# Fitting a nanobody to a helix-turn-helix protein

How does a binder cover a surface that is both greasy and polar? This site, on an XRE-family helix-turn-helix transcriptional regulator from Termititenax, puts a methionine and a phenylalanine near a polar loop and a lysine. Burying hydrophobic side chains is generally favorable, but polar groups that lose their water need new partners.

The target sequence, possibly one domain of the protein: MGLKQIFIANLRKIRRAAGLSQMQLAFHCNTAPSYIGEIEIGRRFPSIEMIEKIAAALQVQPQLLFADQPRAPRRTTPRDFSFLPETLKKDLLKRVTAATQKVLQKY

The starting nanobody (VHH), which the prediction cannot place reliably on the target: QLQLVESGGGLVQAGGSMRLSCAASGSIIDDQMGWHRQAPGKQRELVAAIFKEEPDYDDSVKGRFTISRDNTKNTVYLQMNSLKVEDTAVYYCARVAPVRGRVKIYWGQGTQVTVSS

Predicted structure:
């Protein structure tokens, strides 16, 4: 999987885990409402500066958007995480949600 | 400092229409503007945004709501048609401003919209 496709997959996953629509994320990044959607369908790729804004809006470190995804022999089902421990999946989602909630509580 | 004041909310029957206004105390030309709503016990959600002349909408309101702006009056509008009970919320106008490589969002006070069945 190329770097662009890794970024798109991570962006979609992390954005959904944070409970943000594409339009909500675009608004928080001060960009056109369609911009995140265009990234996720592969029509655009963000500059380094925009990647930092996206990461800040998602309350993650930018490097998380480039983390390699686990590869399984049966990765034909888009939402199949059966090869990952359930506790790891829950812990990842819990950490993203908690960071988002703490920032929102400050504003 | 720029202020945002919403108006136009109130009580309306399901199927009805309502127009919200957001008056800014200064120029909003080329600013990104949006309308958010927050129902009791729920998180605030973006329902419509306009960036320069490009509007977009949440799927729940697409086809029913229209965001527009009048830069000569420094005012943003949300025309809401075919209102449903689930549209009941406090509606907030928001302006996005870049601040030294960051993004800051300015909020209005909110206006209540209540849709009765």

All structures and outcomes here are computed, and no binding has been measured. Numbering is sequential along each chain and follows no antibody scheme. Each variant is built on and compared with the best design so far, called the template.

## G34->D

What does an acid do in place of this CDR1 glycine? Computed binding goes down. Aspartate adds bulk and charge, but neither design settles into a clear binding position, so contacts cannot explain the loss. The start remains the template.

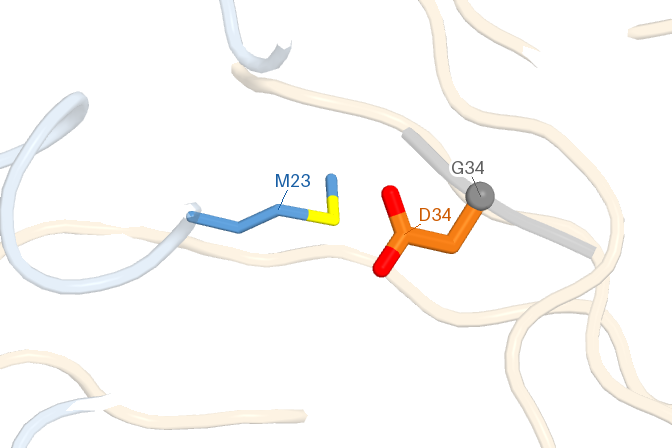
G34->D near target M23, with the old binder laid onto the new pose, the old residue in gray, the new in orange and the target in blue. These views use one predicted model apiece and draw its polar contacts as dashes; the text follows the consensus of the predictions, so the two can differ.

## A49->E + D56->S + V103->G

What if CDR2 gains one acid and loses another while CDR3 gives up a valine? Predicted binding is weaker. Again there is no dependable interface to inspect, and the three effects cannot be separated. None is kept.

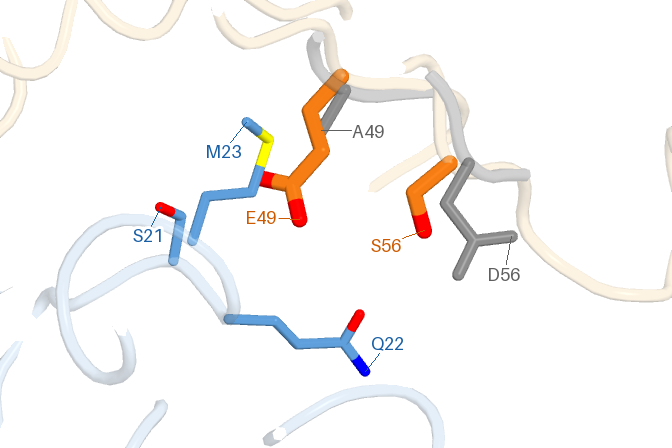
A49->E + D56->S near target S21, Q22 and M23, with the old binder laid onto the new pose.

## P98->T

How does threonine compare with proline in CDR3? The modelled interaction gets stronger. The nanobody now has a credible placement, with its T98 hydrogen-bonded to target N30. Threonine offers a hydroxyl and a backbone NH, both absent from proline, which may suit this polar loop. This variant becomes the template.

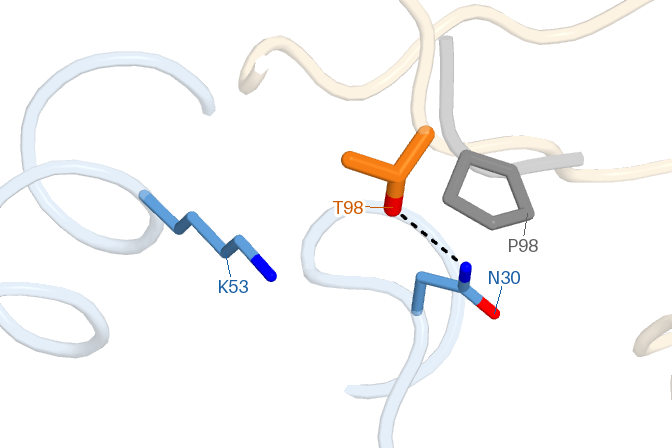
P98->T beside target N30 and K53.

## M33->S + V96->A + T98->D

What comes of shrinking two side chains and making position 98 acidic? Computed binding goes up. Binder D98 keeps the hydrogen bond to target N30 and adds a salt bridge to target K53. Like their predecessors, binder S33 only grazes target F27, and binder A96 rests against target F27 and N30.

Elsewhere, target N30 gains a backbone hydrogen bond from binder Q32 and contact with binder F51. The charge pair is a plausible contributor, though no single replacement can take the credit. All three carry forward.

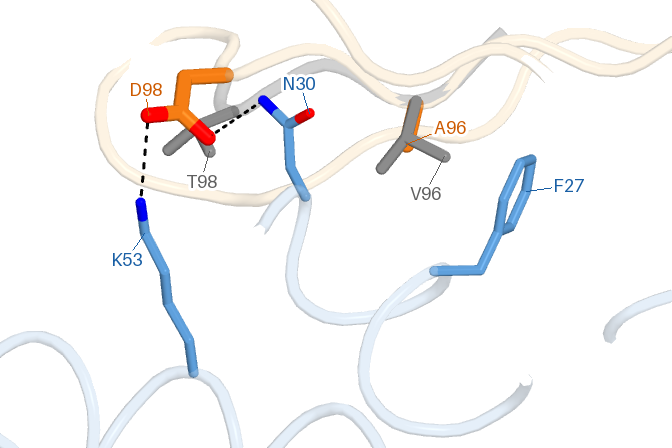
V96->A + T98->D near target F27, N30 and K53, with the old binder laid onto the new pose.

## S33->R + E54->L + D98->E

How do an arginine, a leucine and a longer acid fare together? Predicted binding is much weaker, and the complex loses its defined arrangement. In the template, binder E54 lies against target P33 and hydrogen-bonds to target S34, a bond that a leucine side chain cannot make. Arginine may also crowd the interface, and glutamate may misalign the salt bridge. The cause is unresolved, and the template stands.

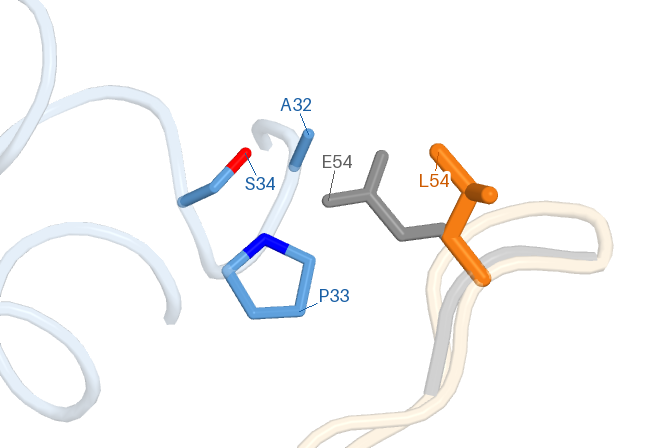
E54->L near target A32, P33 and S34, with the variant laid onto the template's pose.

## Q32->A

What happens when this CDR1 glutamine is trimmed to alanine? Computed binding goes down sharply. The template's Q32 touches target F27, bonds through its backbone to target N30 and hydrogen-bonds to the backbone of target T31. With alanine, no reliable placement remains, suggesting that this template depends on the longer side chain. Glutamine stays.

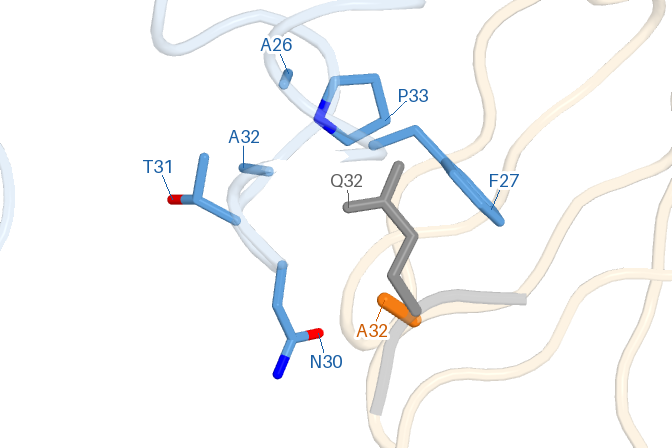
Q32->A near target F27, N30 and T31, with the variant laid onto the template's pose.

## D98->Y

Can tyrosine stand in for the CDR3 aspartate? The modelled interaction gets weaker. Binder Y98 leans on target N30 and K53 and hydrogen-bonds to the lysine, but the salt bridge and the bond to N30 are gone. Binder V103 also loses contact with that lysine. A compact, charged partner seems to suit this spot better than a ring, and D98 is retained.

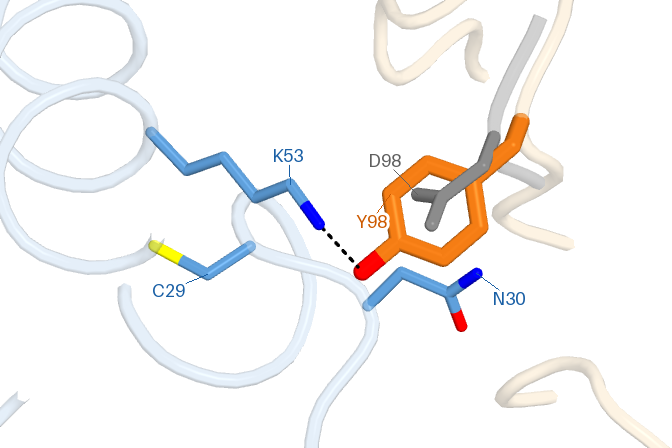
D98->Y beside target C29, N30 and K53.

## A94->Y

What does an aromatic ring do at the base of CDR3? Predicted binding is far weaker. In the template, binder A94 sits against target F27, while the tyrosine variant has no convincing binding position. The target's ring probably needs the room that alanine leaves, and the replacement is dropped.

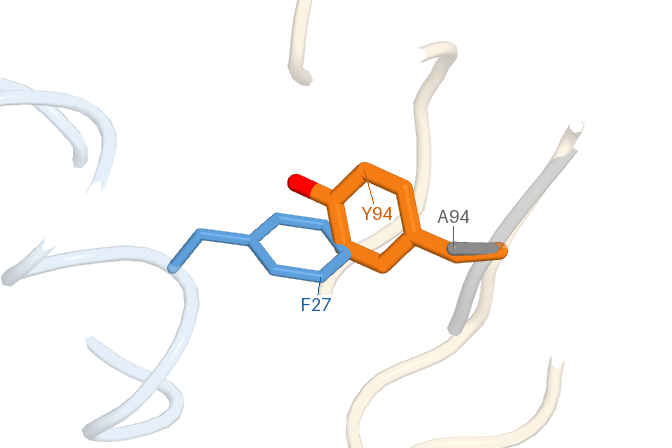
A94->Y beside target F27, with the variant laid onto the template's pose.

## F51->K

How does lysine compare with phenylalanine in CDR2? Computed binding goes up. Binder K51 covers target N30, T31 and A32, as the ring does, and adds hydrogen bonds to both the side chain and backbone of target N30. Lysine seems well matched here, with a hydrocarbon stem for packing and an amine for the loop's oxygens.

Binder D30 also gains a backbone hydrogen bond to target N30, and binder A49 reaches target M23 and P33, although binder E54 slips off that proline. K51 joins the template.

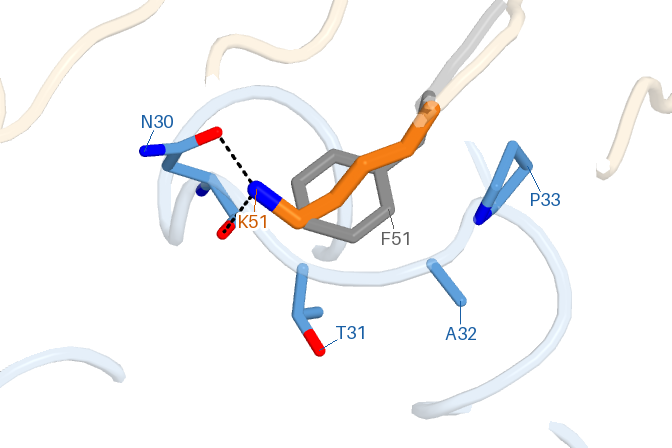
F51->K against target N30, T31, A32 and P33.

## D56->V

What if the acid facing a hydrophobic patch becomes valine? The modelled interaction gets weaker. Either residue contacts target M23 and P33, but with valine, binder A49 loses both of them and binder K51 loses target A32. The branched side chain may disturb how its neighbors fit, so D56 stays.

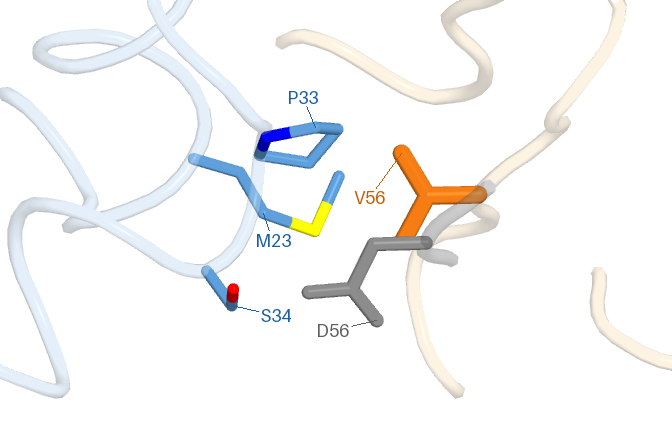
D56->V beside target M23, P33 and S34.

## D56->F + R95->V + D98->R

What follows from two hydrophobic replacements and a charge reversal? Computed binding goes down steeply, leaving no trustworthy interface. Binder R98 would bring a positive charge toward target K53, where the template has a salt bridge. Binder F56 adds bulk by target M23 and P33, and V95 replaces an arginine that only brushes target F27. Repulsion is plausible, but any of the three could contribute. None is carried forward.

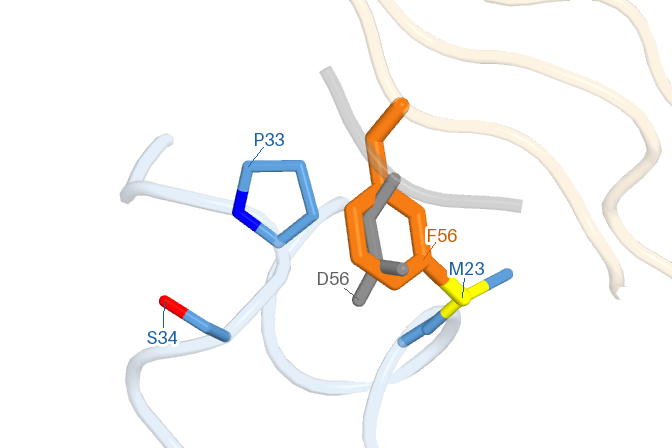
D56->F near target M23, P33 and S34.

## A94->L

How does leucine fare at binder position 94? Predicted binding is much weaker. As with tyrosine, replacing the methyl group that meets target F27 leaves the nanobody's placement uncertain. An aromatic and an aliphatic residue giving the same result points to size as the problem. The template keeps alanine.

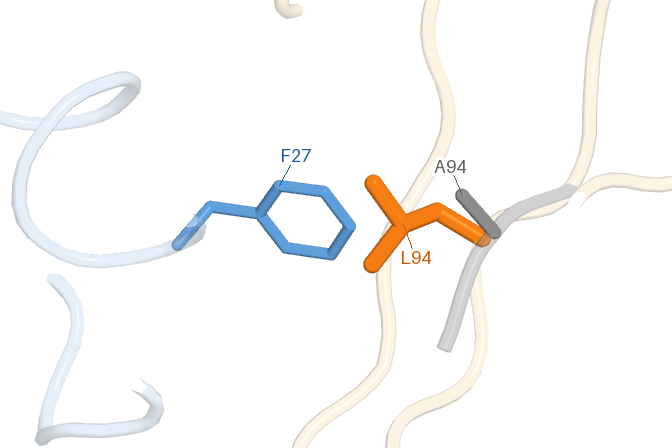
A94->L beside target F27, with the variant laid onto the template's pose.

## A96->L

And what about leucine two positions along? The modelled interaction gets far weaker. Binder A96 nestles against target F27 and N30, whereas the leucine variant cannot be placed with confidence. Valine makes the same contacts as alanine in an earlier template, so there appears to be some room, though too little for leucine. A96 remains.

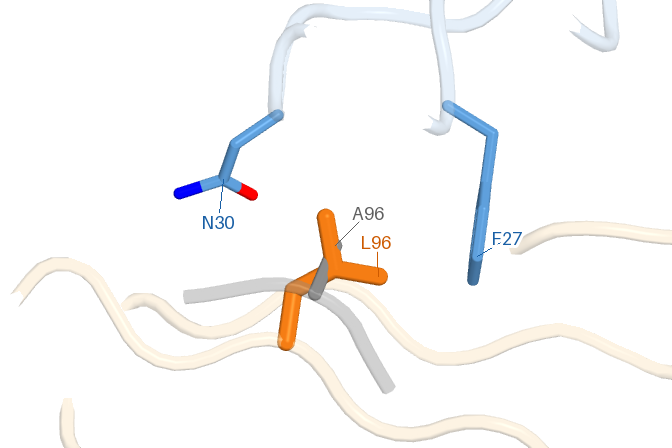
A96->L near target F27 and N30.

## Y57->G

What is the effect of removing this CDR2 side chain? Computed binding goes down a long way. Binder Y57 only skims target M23, so direct contacts do not explain why the complex becomes ill-defined. The tyrosine may support the nanobody's own shape, which a flexible glycine could loosen. The template is unchanged.

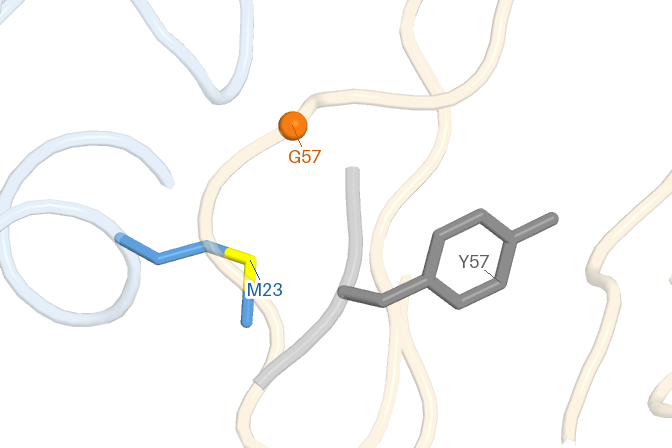
Y57->G near target M23, with the variant laid onto the template's pose.

## Q32->A with K51 present

What does alanine at binder position 32 do in the current template? Predicted binding is stronger. Binder A32 gives up the hydrogen bond to target T31, but keeps its contact with target F27 and its backbone bond to target N30, and now rests against that asparagine too. Binder E54 regains target P33 and bonds to the backbone of target S34. Meanwhile, binder D30 loses its bond to target N30, and binder A49 leaves target P33.

The only sequence difference from the earlier Q32->A variant is F51->K. Perhaps the lysine holds the target loop well enough to make glutamine dispensable, letting a smaller residue improve the fit. This variant becomes the template.

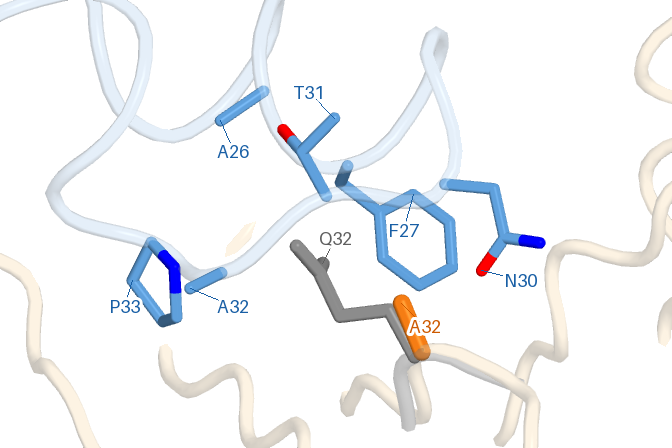
Q32->A beside target F27, N30, T31 and P33.

## D31->S + A32->Q + D56->T

What if glutamine returns while two aspartates become small alcohols? The modelled interaction gets much weaker. Binder Q32 recovers its bond to the backbone of target T31. Like the aspartates they replace, binder S31 hardly meets target N30, and binder T56 contacts target M23 and P33.

However, binder A49 loses target M23, and binder E54 loses target P33 and its bond to the backbone of target S34. This partly undoes the preceding variant's gains, though glutamine alone cannot be blamed. All three replacements are discarded.

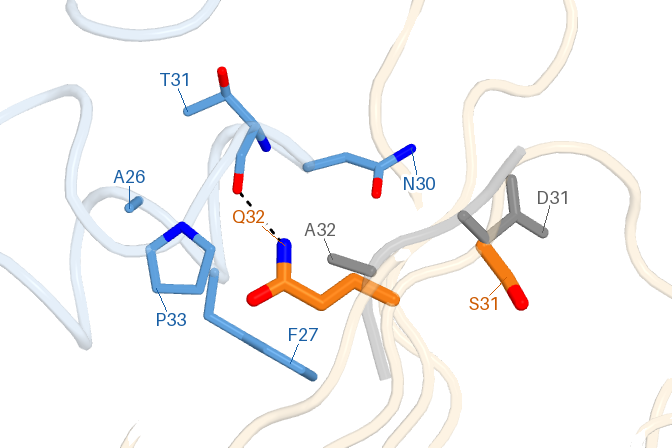
D31->S + A32->Q near target F27, N30, T31 and P33.

## The resulting design

The best design carries Q32->A + M33->S + F51->K + V96->A + P98->D. Its predicted binding is far stronger than that of the start, and its interface is modelled with confidence.

Its sequence: QLQLVESGGGLVQAGGSMRLSCAASGSIIDDASGWHRQAPGKQRELVAAIKKEEPDYDDSVKGRFTISRDNTKNTVYLQMNSLKVEDTAVYYCARAADVRGRVKIYWGQGTQVTVSS

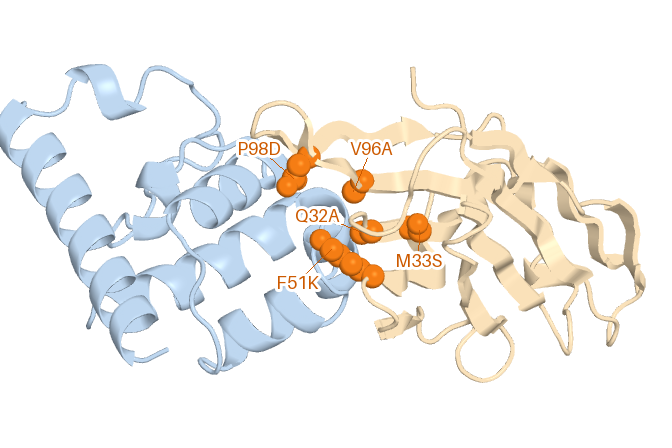
The whole final complex, with the target pale blue, the binder pale orange and side chains that differ from the start as orange spheres.

## What this target wants from a binder

Around target F27, the predictions favor small side chains with larger ones nearby. Binder A32, A94 and A96 meet the ring, along with I105 and the framework residues H36 and L46. Alanine at binder position 32 is favored only with K51 present.

At target N30 and K53, they favor polar partners: a lysine at binder position 51 that both packs and hydrogen-bonds, and a short acid at 98 that links the asparagine and the lysine, with binder V103 packing alongside. Toward target M23, P33 and S34, the best model uses a small A49 and the acids E54 and D56 on the binder.

The predictions argue against leucine or tyrosine at binder position 94, leucine at 96, tyrosine at 98, valine at 56 and glycine at 57. Overall, they favor room for the target's phenylalanine and hydrogen bonds for its loop over extra hydrophobic bulk.